# An antibody against a PerC family regulator

The binder covers an arginine-rich stretch of helix, the short loop after it and the start of the next helix. This surface belongs to a PerC family transcriptional regulator from Erwiniaceae, and the binder is an antibody Fv.

Target sequence: MNNSLNPEFLAWREAHIRWRALMVKYRRLCRRPDVPVTTIVACMTATEQAKSACQRLKCPAVNKDTA

Starting design: VH: EVQLQQSGPELVKPGASVKMSCKASGYTFTDYDIHWNKQSHGKSLEWIGYIDPDDGTTGYNHKFKGKATLTVDKSSSTAYMDVRTLTSEDSAVYYCGRDSDEGLDYWGQGTTLTVSS VL: DVLMTQTPLSLPVSLGDQASISCRSSQTLLNVNGITYLEWYLQKPGQSPKLLIYKVSNRASGVPDRFSGSGSGTDFTLKISRVEAEDLGVYYCFQALKGPATFGGGTKLEIK

Every structure and outcome here is a model's prediction, not a laboratory measurement. H: and L: mark the antibody's heavy and light chains, each numbered sequentially, and residues without a prefix are the target's. Each candidate is built on, and compared with, the best design so far.

## The heavy-chain loops and CDR-L3

Problem: What do H:D33N in CDR-H1 and L:A96V in CDR-L3 do together?

Solution: The candidate comes out ahead in the prediction, and both mutations carry forward. H:Asp33 forms salt bridges with Arg28 and Arg32, whereas neutral H:Asn33 rests against Arg28 and hydrogen-bonds to its backbone. L:Val96 reaches Pro33, which alanine only grazes. Nearby, H:Asp31 pairs with Arg20, and H:Asp52 and H:Asp54 settle against Arg28. A closer fit may outweigh the lost charge, though neither mutation is tested alone.

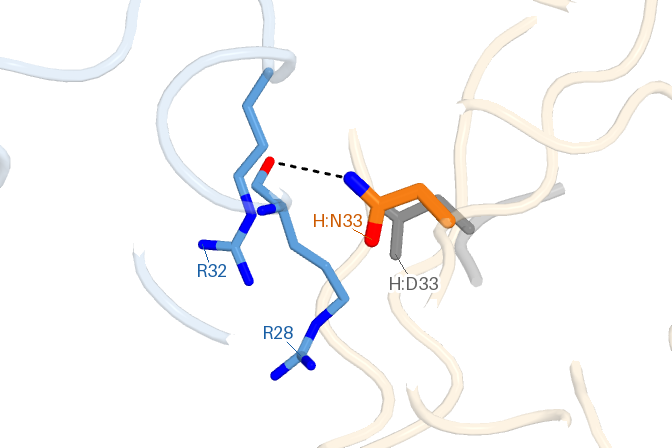
H:D33N with Arg28 and Arg32, showing the old side chain in gray, the new one in orange and the target's residues in blue. The close-ups each come from a single predicted structure, whose polar contacts are dashed; the text counts only contacts that most of the models share.

Problem: How does H:Y32L in CDR-H1 fare with L:A101L in CDR-L3?

Solution: By the model, this candidate is far less likely to bind. It cannot be placed reliably on the target. H:Tyr32 only brushes Arg28, as L:Ala101 does Pro33, so lost contacts do not explain the result.

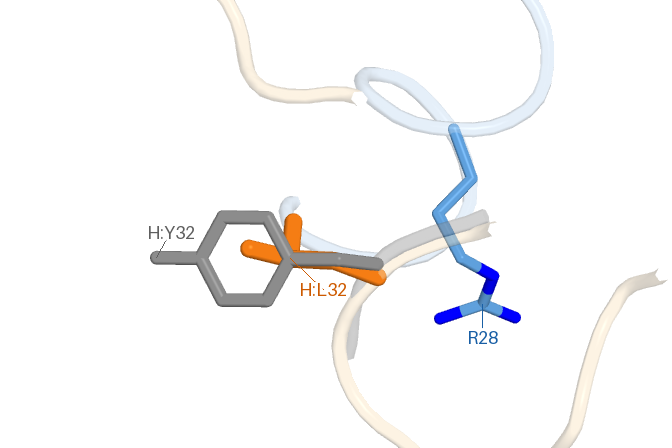
H:Y32L beside Arg28.

Problem: What happens with H:D99T in CDR-H3?

Solution: It comes out behind in the prediction. H:Asp99 lies against Arg31 in a salt bridge, while threonine offers only a hydrogen bond. L:Tyr37 gains contact with Cys30, but H:Thr57 loses Arg32. The likely lesson is that Arg31 prefers a charged partner here.

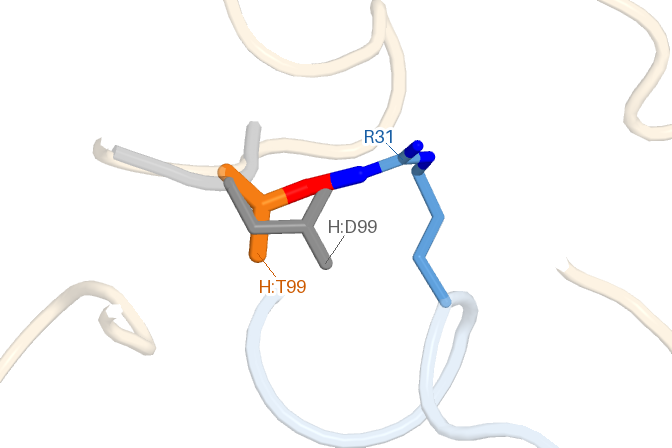
H:D99T beside Arg31.

Problem: What about H:N33S in CDR-H1, with H:Y50N and H:D52P in CDR-H2?

Solution: The combination is predicted to be severely damaging, and no dependable complex emerges. It replaces the asparagine that holds Arg28's backbone, the ring covering Arg32 and Pro33, and the carboxylate bridging Arg28 and Arg32. Any of these losses could be responsible.

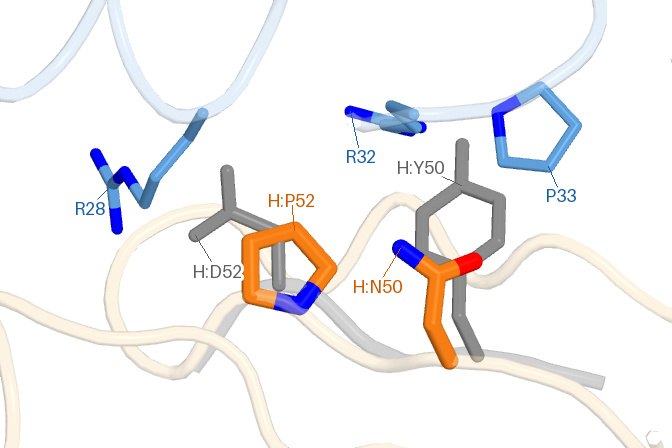
H:D52P and H:Y50N with Arg28, Arg32 and Pro33.

## CDR-L1 and the arginine patch

Problem: Does L:V32I in CDR-L1 make a difference?

Solution: It is predicted to be tolerated, with no clear gain, so valine stays. Both side chains sit against Val37, and isoleucine's extra carbon appears to add little to that hydrophobic contact.

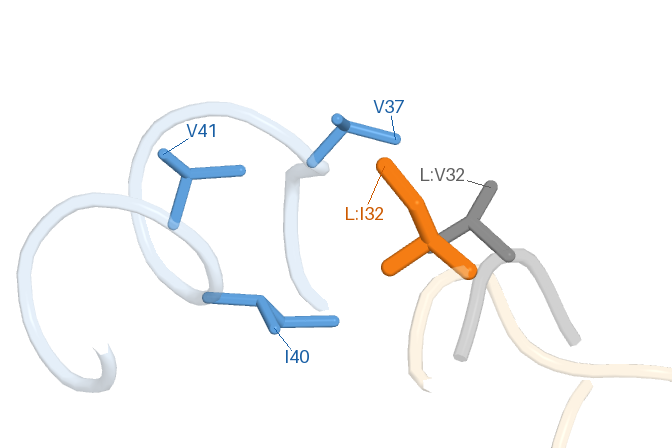
L:V32I with Val37, Ile40 and Val41.

Problem: How does CDR-H2 respond to H:D52S and H:D54N?

Solution: The candidate falls far behind in the prediction, with no trustworthy placement. H:Asp52 forms salt bridges with Arg28 and Arg32, and H:Asp54 with Arg28. Serine and asparagine can hydrogen-bond but carry no charge, which probably leaves these arginines poorly compensated.

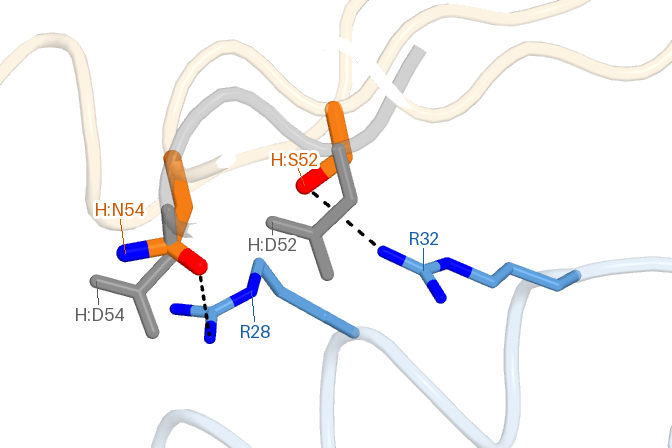
H:D52S and H:D54N with Arg28 and Arg32.

Problem: What comes of H:D99E in CDR-H3 plus L:G99S in CDR-L3?

Solution: Binding is much less likely, by the model, and the complex is uncertain. Glutamate keeps the charge that H:Asp99 presents to Arg31 but extends it farther. L:Gly99 hydrogen-bonds to Asp34 through its backbone, whose shape a side chain might disturb. The two effects cannot be separated.

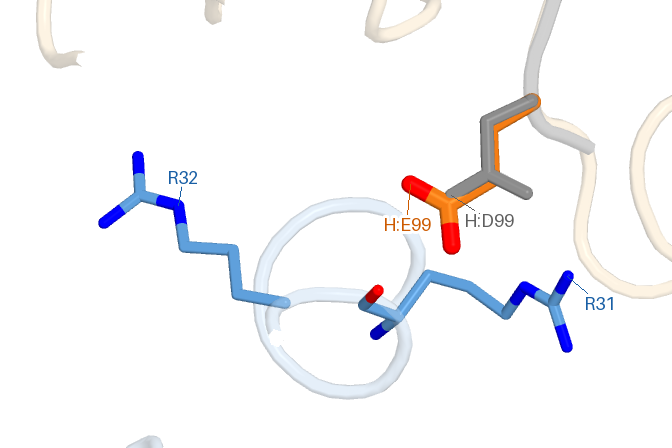
H:D99E with Arg31 and Arg32.

Problem: How do H:T57M in CDR-H2, H:D101Y in CDR-H3 and L:E39D in CDR-L1 perform together?

Solution: They are predicted to be advantageous, and all three are kept. H:Asp101 hardly reaches Arg31, whereas H:Tyr101 lies against Arg27 and Cys30. H:Met57 maintains threonine's contact with Arg32, the shorter L:Asp39 preserves the salt bridge to Arg31, and L:Tyr37 picks up Cys30. The new ring's broad surface is a plausible contributor, but its share is unknown.

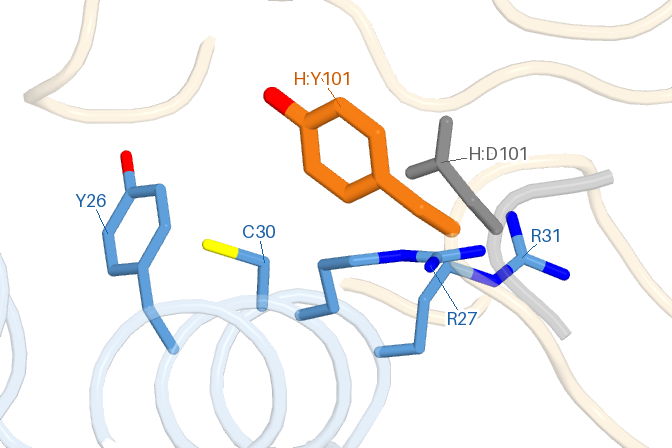
H:D101Y with Tyr26, Arg27, Cys30 and Arg31.

## Around the edges of the footprint

Problem: What does L:V32L do in CDR-L1?

Solution: The prediction is essentially level, and valine again stays. Leucine retains the contact with Val37, although neighbouring L:Asn33 loses its hydrogen bond to Tyr26. This position seems to accept several aliphatic shapes.

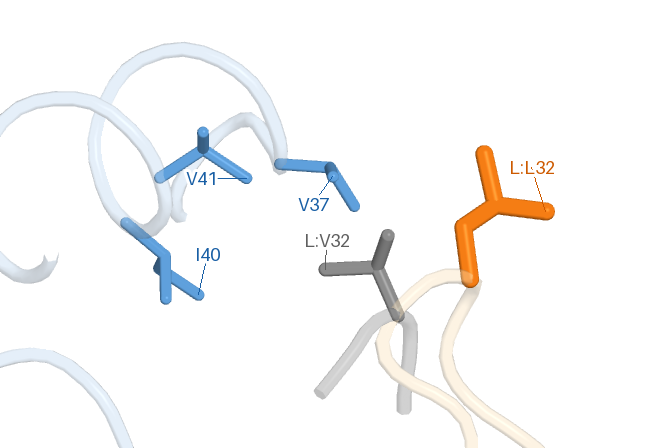
L:V32L with Val37, Ile40 and Val41.

Problem: What follows from H:D31I in CDR-H1 and H:G103H in CDR-H3?

Solution: The pair is predicted to be highly damaging, leaving the antibody without a credible position. H:Asp31 now rests on Val24, a reasonable neighbour for isoleucine, and H:Gly103 only skims Arg31. These contacts do not explain the drop, though histidine may need room that the loop lacks.

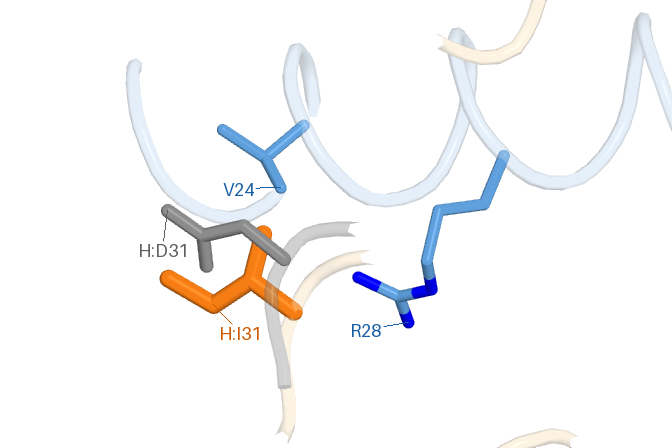
H:D31I with Val24 and Arg28.

Problem: How do H:D52Q and H:D54S fare in CDR-H2?

Solution: This candidate is far less likely to bind, by the model, which finds no convincing arrangement. A different neutral pair again removes the carboxylates serving Arg28 and Arg32. That suggests charge matters here, without showing which aspartate matters more.

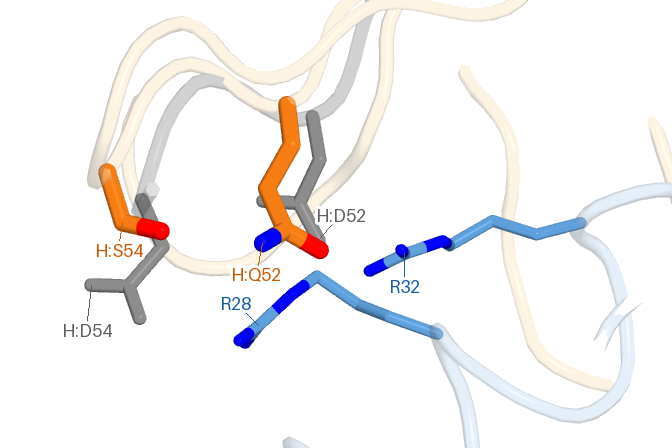
H:D52Q and H:D54S with Arg28 and Arg32.

Problem: What is the effect of L:N31H in CDR-L1 with L:L97V in CDR-L3?

Solution: The prediction puts this candidate ahead, and it becomes the best design so far. L:Asn31 only grazes Ile40, while L:His31 fits against both Cys30 and Ile40. L:Val97 gives up leucine's backbone hydrogen bond to Asp34 and just brushes Pro33 and Asp34, and L:Tyr37 loses Cys30. Histidine's added surface may offset these losses, though it is not tested alone.

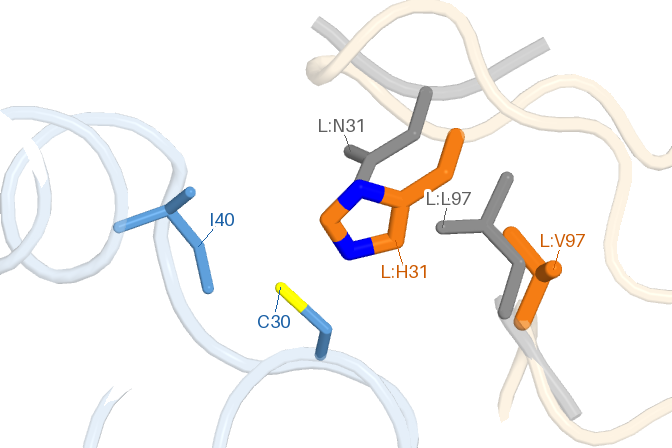
L:L97V and L:N31H, with Cys30 and Ile40 drawn.

## CDR-H3 and its neighbouring loops

Problem: What happens when H:D55G in CDR-H2, H:D99F in CDR-H3 and L:N33Q in CDR-L1 are combined?

Solution: The candidate lands far behind in the prediction and has no reliable docking. It removes the acids through which H:Asp55 pairs with Arg32 and H:Asp99 with Arg31, and lengthens the side chain that hydrogen-bonds to Tyr26. Lost charge is a likely cause, consistent with H:D99T.

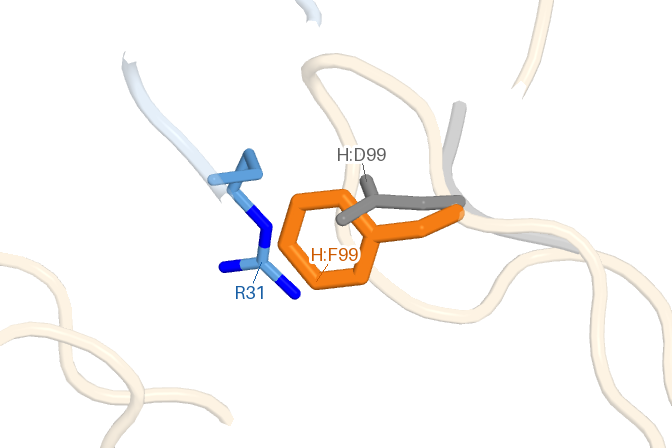
H:D99F beside Arg31.

Problem: What does H:S100Q change in CDR-H3?

Solution: The model rates it more likely to bind, so it is kept. H:Ser100 has no consistent contact in the best design so far, whereas glutamine stretches to Val24 and Arg27. L:Tyr37 also regains Cys30. The gain belongs to this single mutation and probably comes from covering more of the helix.

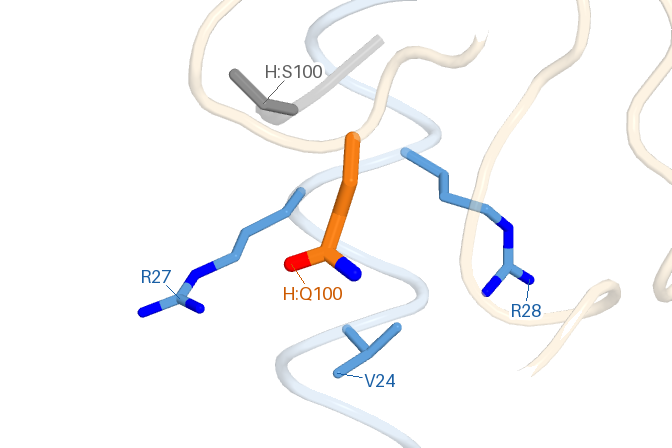
H:S100Q with Val24, Arg27 and Arg28.

Problem: How does L:H31F fare in CDR-L1?

Solution: It is predicted to be very damaging, and the binding geometry becomes uncertain. L:His31 nestles against Cys30 and Ile40, which might seem to suit phenylalanine. The contacts leave the result unexplained, but the larger ring, lacking polar atoms, may fit poorly where both asparagine and histidine are accommodated.

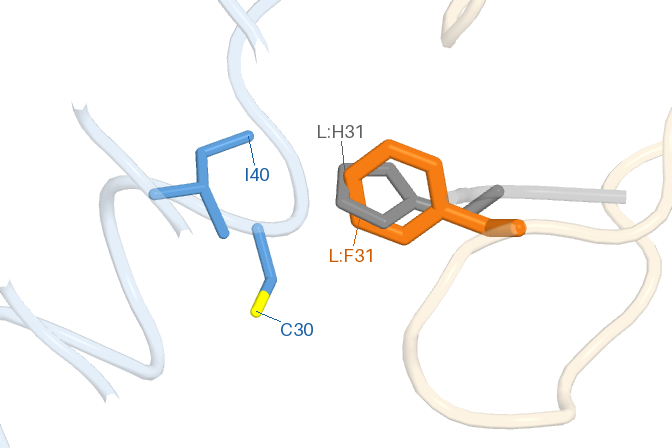
L:H31F with Cys30 and Ile40.

Problem: What about H:Y50F and H:D52R in CDR-H2, with H:L104V in CDR-H3?

Solution: By the model, binding is far less likely, and no well-defined complex forms. Phenylalanine lacks the hydroxyl available for H:Tyr50's hydrogen bond to Arg32. Arginine puts a positive charge where H:Asp52 pairs with Arg28 and Arg32, while H:Leu104 has only a glancing contact with Arg31. Repulsion is the leading suspect, but it is not isolated.

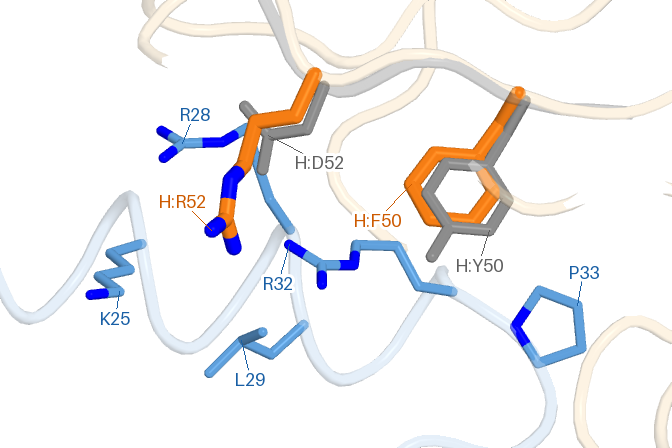
H:D52R and H:Y50F with Arg28, Arg32 and Pro33.

## The whole interface

The best design overall carries H:D33N, H:T57M, H:S100Q, H:D101Y, L:N31H, L:E39D, L:A96V and L:L97V. It comes out far ahead of the start in the prediction, and its interface is modelled with moderate confidence.

Final design: VH: EVQLQQSGPELVKPGASVKMSCKASGYTFTDYNIHWNKQSHGKSLEWIGYIDPDDGMTGYNHKFKGKATLTVDKSSSTAYMDVRTLTSEDSAVYYCGRDQYEGLDYWGQGTTLTVSS VL: DVLMTQTPLSLPVSLGDQASISCRSSQTLLHVNGITYLDWYLQKPGQSPKLLIYKVSNRASGVPDRFSGSGSGTDFTLKISRVEAEDLGVYYCFQVVKGPATFGGGTKLEIK

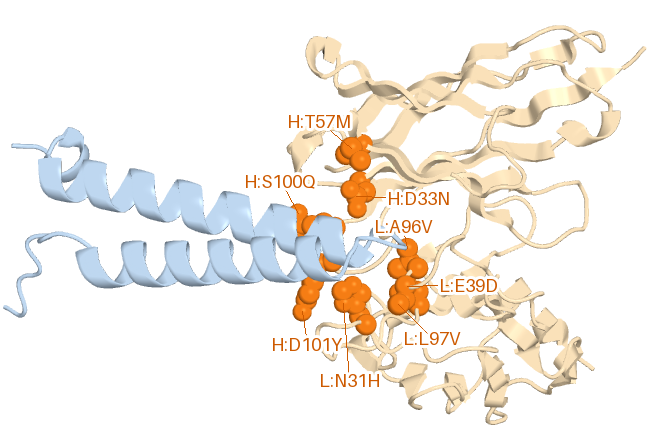
The final complex, with the target in pale blue, the binder in pale orange and the side chains that differ from the start as orange spheres.

The predictions favor acidic partners for the central arginines: H:Asp52, H:Asp54 and H:Asp55 around Arg28 and Arg32, and H:Asp99 and L:Asp39 at Arg31. Not every acid is needed, since neutral H:Asn33 and H:Tyr101 replace aspartates in improved candidates.

Around that core, they favor side chains that cover the target: H:Tyr50 over Arg32 and Pro33, H:Gln100 along Val24 and Arg27, H:Tyr101 on Arg27, and L:His31 against Cys30 and Ile40. Opposite Val37, light-chain position 32 takes valine, isoleucine or leucine about equally well.

They disfavor removing the charge of H:Asp99, neutralizing H:Asp52 and H:Asp54 together, and replacing L:His31 with phenylalanine. A positive charge at heavy-chain position 52 and substitutions at H:Gly103 or L:Gly99 also look risky, although that evidence comes only from combined mutations.